# Fitting a helical minibinder to a MoaF-like domain

How can a pair of helices cover a surface of strands and loops where greasy side chains sit among hydroxyls and charges? Burying the hydrophobic groups is favorable, but any polar group that loses its water needs a new partner.

The target is a MoaF-like domain-containing protein from Flavobacteriales: MNTTSKKFYTNSRLKIKMNAIVLEMLFETENKMSFTIIDGGGKIENGYTETVETKVTELRTNLFLITWKEISGTTISQIHDLENKLVYTNITMTNGKFYQTTGTIITHNPY

The starting design is a 69-residue minibinder: SPEERRKIERDLEEVKKDEERIARRKAEEIIRNAKGESPATVSAEIDDLYRRIYYSLEIIAAMLLPAPQ

Structure prediction before any mutation:
């Protein structure tokens, strides 16, 4: 039971669209993820990549909570709903500004 | 909505000022922690820091705001 979920999300690769940006997330290890800008909407260089330390929690089959902190101190809490192809993102900035947005999963490669 | 967009843009402008202060503090830490590194290496680390913080905010803006149409 728990053995199959232990490494379930590691090596997953997802392409996600959120408003003006398309990016790809690669879950390299249990606690490391890299995201790469595929289409930065003319404001972010395509190919720009950042690596973050993540915590991944499987809430139920095909539903994951991913949390990380960016170099600026911004914290991200993100839900991946693989069944419905949806991403819910909560963003908390260091000055307390809080934003919520949704996006879509374009492709998901569990490999 | 145009009103919602303007509110988000205003908020992000405030955040930009805060993140510029954070970037300066982190740059000072890089300088303080430089032990035998060349000036060129330290300068490159600081440039990379500012670029990464700038892109972090631009990515957030792109996630929150639709492309202009």
């Amino acid at each position: 039971m728990n053995t199959t979920s232990k490494k379930f999300y590691t090596n997953s690769r997802l392409k996600i669209k959120m408003n003006a940006i398309v990016l790809e997330m690669l879950f390299e290890t249990e606690n490391k993820m890299s995201f790469t800008i595929i289409d930065g909407g003319g404001k972010i260089e395509n190919g720009y990549t950042e690596t973050v330390e993540t915590k991944v929690t499987e809430l139920r089959t095909n539903l994951f909570l991913i949390t990380w902190k960016e170099i600026s101190g911004t914290t991200i809490s993100q839900i991946h709903d693989l069944e419905n192809k949806l991403v819910y993102t909560n963003i908390t900035m260091t000055n307390g500004k809080f934003y919520q947005t949704t996006g879509t999963i374009i492709t998901h490669n569990p490999y | 909505s145009p009103e919602e967009r303007r509110k988000i843009e205003r908020d992000l402008e405030e955040v930009k000022k805060d993140e510029e202060r954070i970037a300066r503090r982190k740059a000072e830490e890089i300088i303080r922690n430089a032990k035998g590194e060349s000036p060129a290496t330290v300068s490159a680390e600081i440039d990379d820091l500012y670029r990464r913080i700038y892109y972090s905010l631009e990515i957030i803006a792109a996630m929150l705001l639709p492309a202009p149409q």

Every structure and outcome here reflects a computed picture of the interface, and none was measured. Each variant is compared with the current lead, initially the starting design. Residues belong to the binder unless marked as the target's.

## 1. What does L49E/I59V do?

Prediction: It ranks far lower. On helix 2, I59 nestles among target I21, F35, I37, I44 and Y48, while the shorter valine reaches only target I44. Glutamate at 49 nearly loses leucine's contact with target I71, and the binder shifts. Reduced hydrophobic packing is a likely cause.

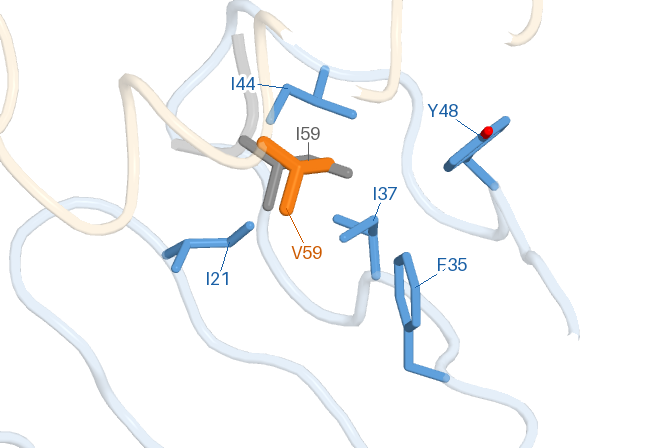
I59V beside target I21, F35, I37, I44 and Y48, with the old side chain gray, the new orange and the target blue. Only one of the repeated predictions is pictured each time, with dashes for its possible hydrogen bonds; only those that persist from model to model count as bonds in the text.

## 2. How does I60V/L64Y fare?

Prediction: This variant is expected to be a much weaker binder. Late in helix 2, valine at 60 loses target T74. Tyrosine at 64 touches target Y99 and Q100 but gives up target I91, T101 and a backbone hydrogen bond to target N19. The original shapes appear to fit these strands better.

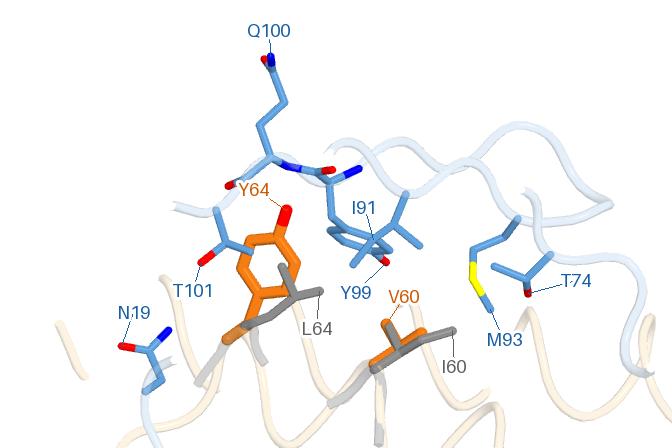
I60V/L64Y with target N19, T74, I91, Y99 and T101.

## 3. What about D11H/I53R?

Prediction: It comes out behind. On helix 1, histidine trades D11's salt bridge with target K97 for a hydrogen bond to target Y99. Arginine at 53 bonds to the backbone of target I71, but L49 loses its packing there. The new bonds apparently fail to cover the losses.

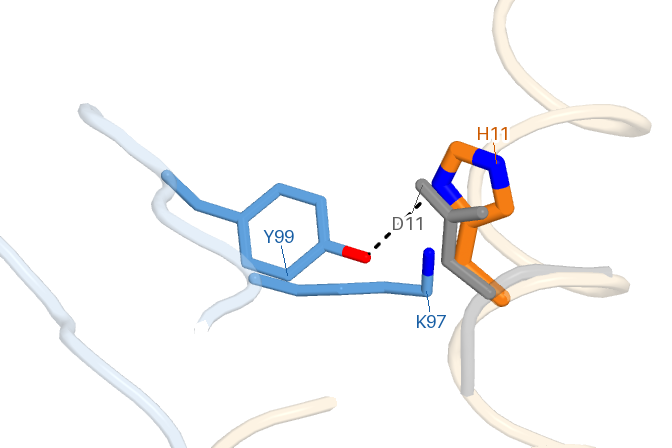
D11H with target K97 and Y99.

## 4. Where does E19Y/A62G land?

Prediction: About level, so the lead stays. Tyrosine at 19 keeps glutamate's contact with target S72 and adds hydrogen bonds to target S72 and T74. Glycine at 62 retains the backbone bond to target A20 but loses alanine's packing against target A20 and I21. Gains and losses may cancel.

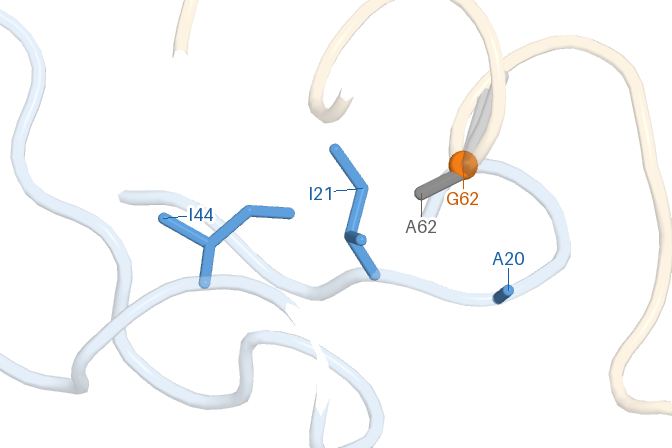
A62G with target A20, I21 and I44.

## 5. What happens with Y55F/I59L?

Prediction: The pair ranks lower. Phenylalanine at 55 keeps target I44 and Y48 and adds target F35 and I37, while leucine at 59 loses target I37 and Y48. M63 also leaves target I91. Both new residues are hydrophobic, suggesting that shape matters in this patch too.

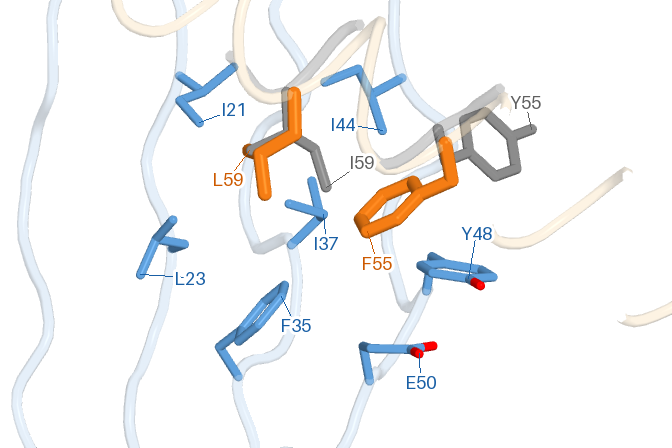
Y55F/I59L with target I21, F35, I37, I44 and Y48.

## 6. How does D11A/A62S compare?

Prediction: It falls far behind, with no reliable placement on the target. Alanine cannot form D11's salt bridge to target K97, and serine brings a hydroxyl where A62 meets the nonpolar target A20 and I21. Either could contribute.

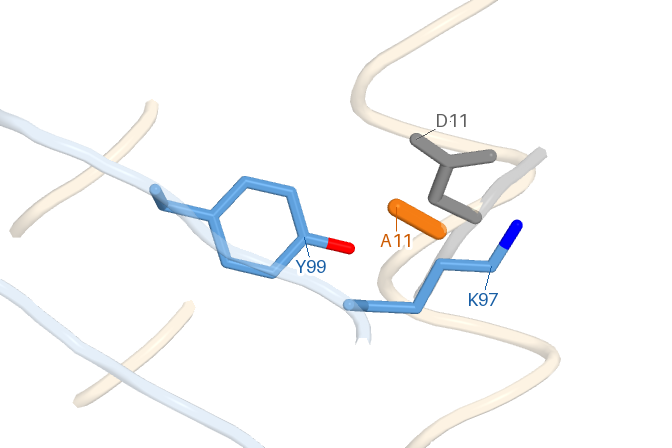
D11A overlaid on the earlier pose, near target K97 and Y99.

## 7. What comes of R52L/L64R?

Prediction: Much weaker binding is expected, and the pose is uncertain. Leucine cannot replace R52's salt bridge to target E50, while arginine puts a charge where L64 rests on target I91, Y99 and T101. Both look like chemical mismatches.

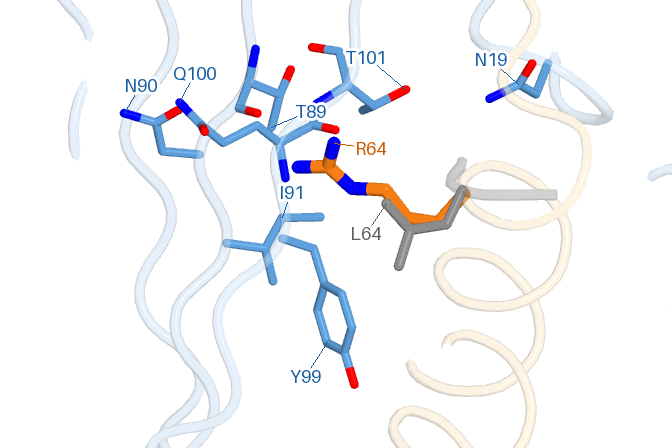
L64R overlaid on the earlier pose, near target N19, I91, Y99 and T101.

## 8. What does V15A/R21E do?

Prediction: The ranking is essentially unchanged, and neither swap is kept. On helix 1, alanine still touches target M93 as valine does, and position 21 has no lasting target contact with either charge. E14's salt bridge to target K97 disappears, so it may be dispensable.

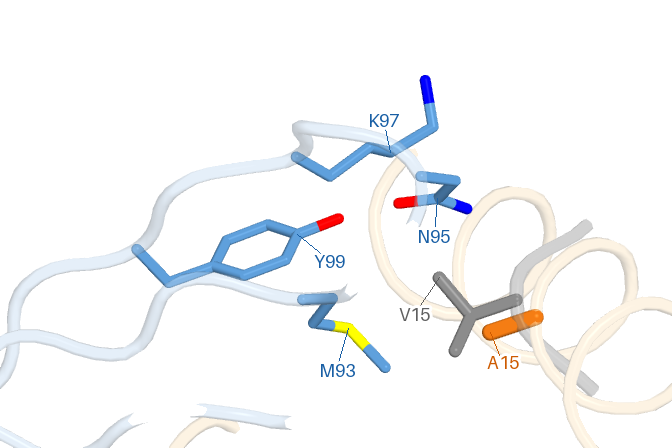
V15A with target M93, N95, K97 and Y99.

## 9. How does L65N/A67I fare?

Prediction: This one ranks lower. In the binder's tail, position 65 only grazes target N19 and A20 before and after, while isoleucine at 67 sits against them more fully than alanine. These contacts do not explain the drop.

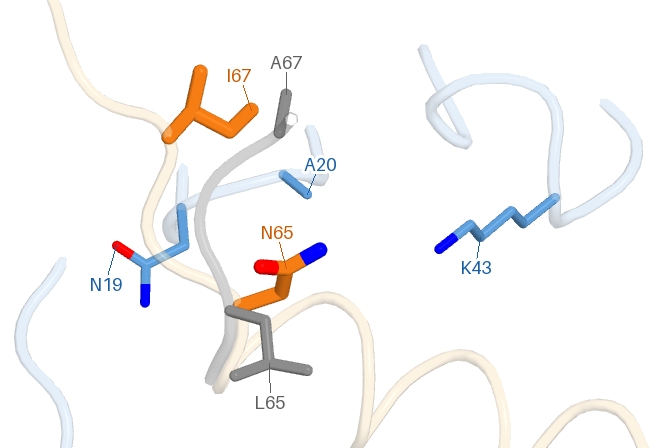
L65N/A67I with target N19, A20 and K43.

## 10. What about E58Y/P66G?

Prediction: It comes out far behind, without a trustworthy pose. In the lead, E58 lies against target I44 and P66 against target N19. Tyrosine may be too bulky, or trading rigid proline for glycine may loosen the tail.

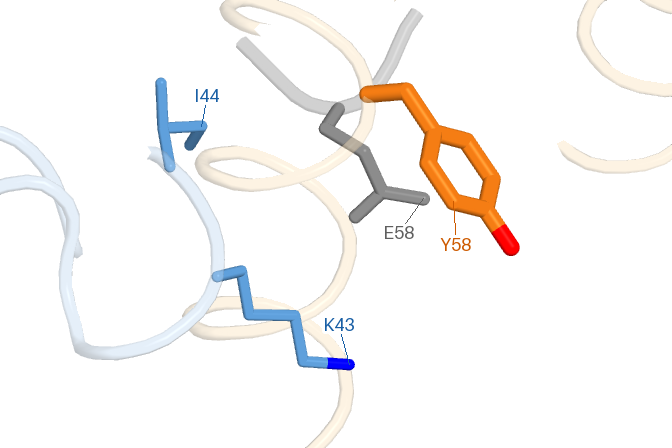
E58Y overlaid on the earlier pose, near target K43 and I44.

## 11. Where does I22L/Y55H land?

Prediction: It is expected to be a weaker binder. Leucine at 22 leaves target T94 and just brushes target S72. Histidine at 55 keeps target Y48 but loses target I44, perhaps because a smaller, more polar ring covers that hydrophobic surface poorly.

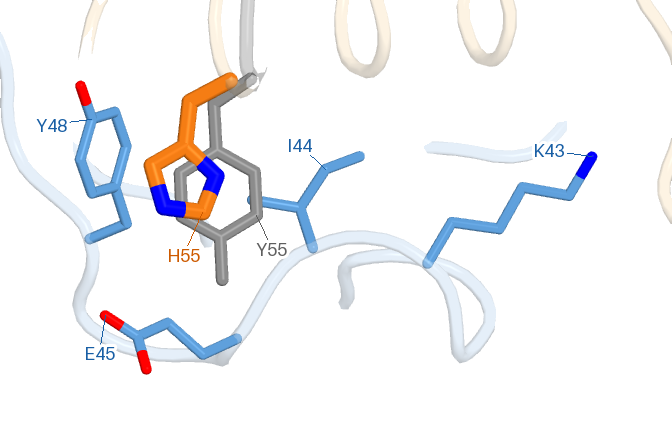
Y55H with target K43, I44, E45 and Y48.

## 12. What happens with L57W/M63R?

Prediction: The variant ranks far lower, and its position is unresolved. M63 normally tucks against target M18 and I91, probably a poor setting for arginine's charge. L57 only skims target M93, and tryptophan's bulk could disturb packing there.

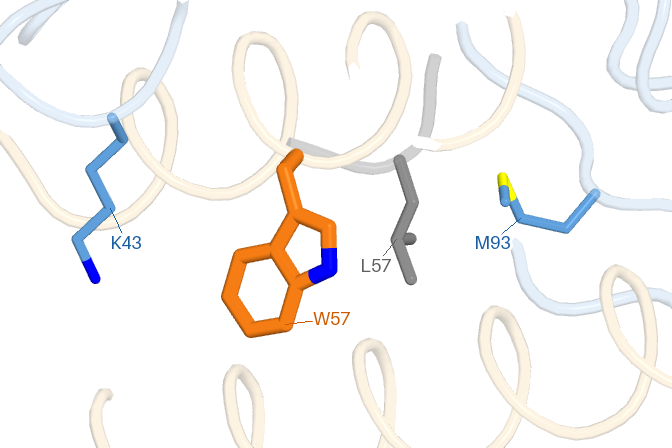
L57W overlaid on the earlier pose, near target K43 and M93.

## 13. How does D11L/L49A compare?

Prediction: A much weaker binder is expected, with no dependable pose. Leucine at 11 removes the charge that pairs with target K97, and alanine shortens L49's reach toward target I71. Losing contacts on both helices could explain the result.

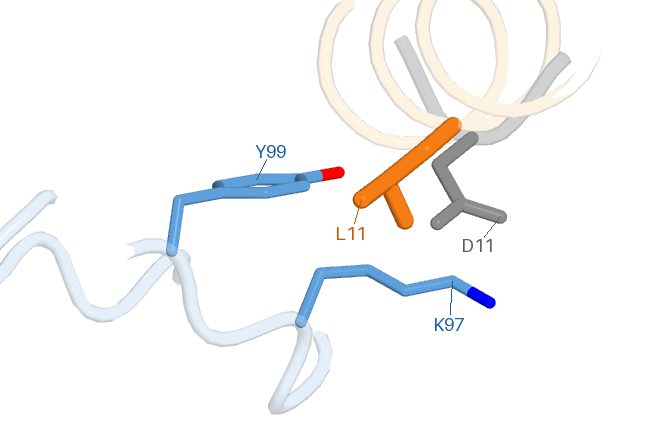
D11L overlaid on the earlier pose, near target K97 and Y99.

## 14. What comes of D11E/E19Y?

Prediction: It comes out ahead, and both swaps enter the current lead. Glutamate at 11, one carbon longer than aspartate, keeps the salt bridge to target K97 and exchanges packing on target Y99 for a hydrogen bond. Tyrosine at 19 adds hydrogen bonds to target S72 and T74 and packs against target M93.

A ring tipped with a hydroxyl seems suited to that mixed surface. However, E19Y brings no net gain alongside A62G in variant 4, so the credit belongs to the pair.

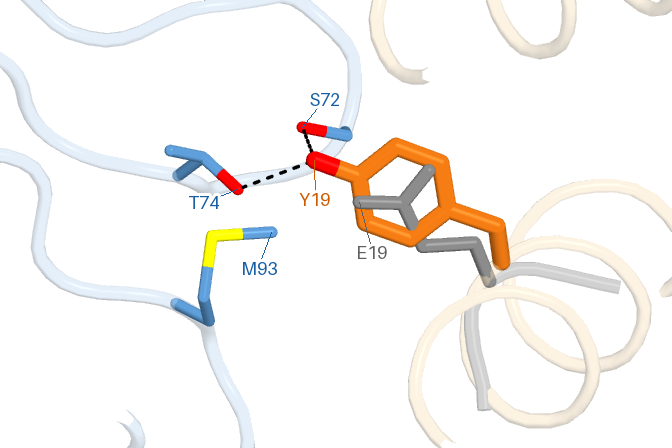
E19Y with target S72, T74 and M93.

## 15. What does V15A/A62G do?

Prediction: This variant is expected to be a stronger binder and becomes the current lead. Alanine at 15 retains target M93. Glycine at 62 sheds side-chain packing on target A20 and I21 but preserves its backbone bond. Elsewhere, Y55 gains target E45, while S56, I59 and I60 lose target E70, I21 and M93, respectively.

The contacts do not readily explain the gain. Both swaps appear in earlier neutral variants, so their effect may depend on the surrounding sequence.

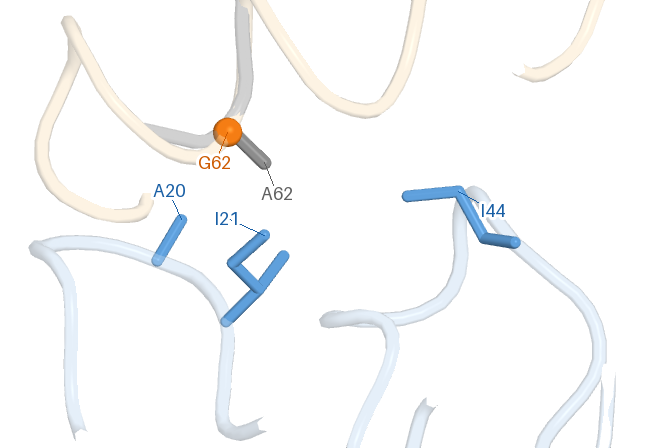
A62G with target A20, I21 and I44.

## 16. How does I22V/R52H fare?

Prediction: It ranks below the current lead. Position 22 touches target S72 with either side chain. Histidine at 52, shorter than arginine and mostly uncharged, still meets target E50 but forms no salt bridge, a plausible source of the decline.

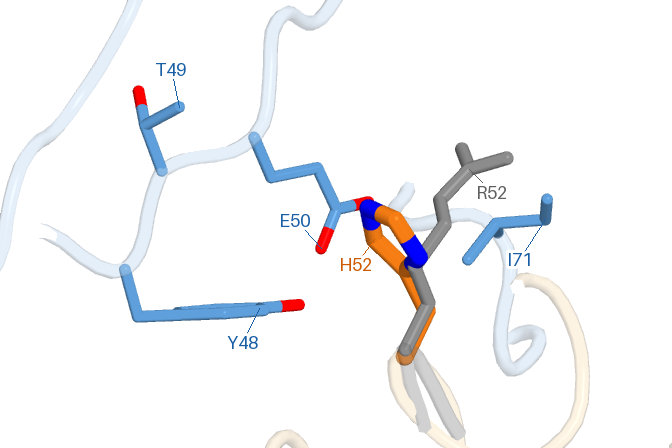
R52H with target Y48, T49, E50 and I71.

## 17. What about D18A/R52H?

Prediction: It lands far behind and cannot be placed with confidence. The arginine that pairs with target E50 is again missing. D18 only grazes target T94 and N95 in the current lead, so contacts leave it unclear why the drop exceeds that of variant 16.

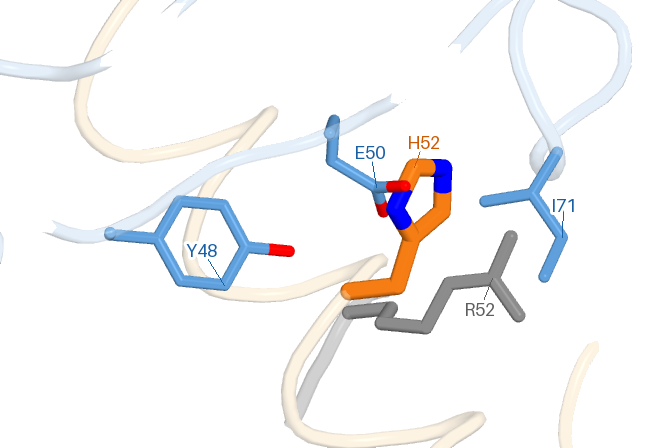
R52H overlaid on the earlier pose, near target Y48, E50 and I71.

## What this target wants

The best design is variant 15, carrying D11E/V15A/E19Y/A62G. It ranks above the start and has a confidently predicted interface.

Its sequence is: SPEERRKIERELEEAKKDYERIARRKAEEIIRNAKGESPATVSAEIDDLYRRIYYSLEIIAGMLLPAPQ

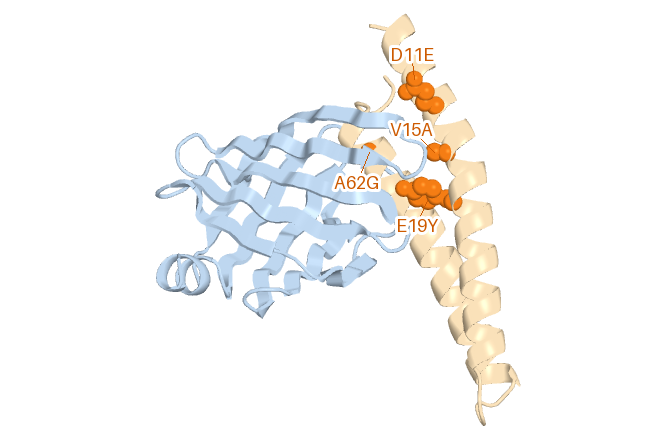
The final complex, with the target pale blue, the binder pale orange and side chains that differ from the start as orange spheres.

Because all swaps come in pairs, preferences at single positions are inferences. The predictions favor a closely fitted hydrophobic face on helix 2: tyrosine at 55 and isoleucine at 59 against the patch around target I44 and Y48, then I60, M63 and L64 around target I91.

Around that face, they favor an acid at 11 for target K97, arginine at 52 for target E50 and, together with E11, tyrosine at 19 for target S72 and T74. In that setting, small residues do well at 15 and 62, with the backbone bond to target A20 preserved.

They disfavor variants that break the salt bridge at 11 or 52, put charge at 49, 63 or 64, or reshape the hydrophobic face at 55, 59 or 60, even with conservative swaps.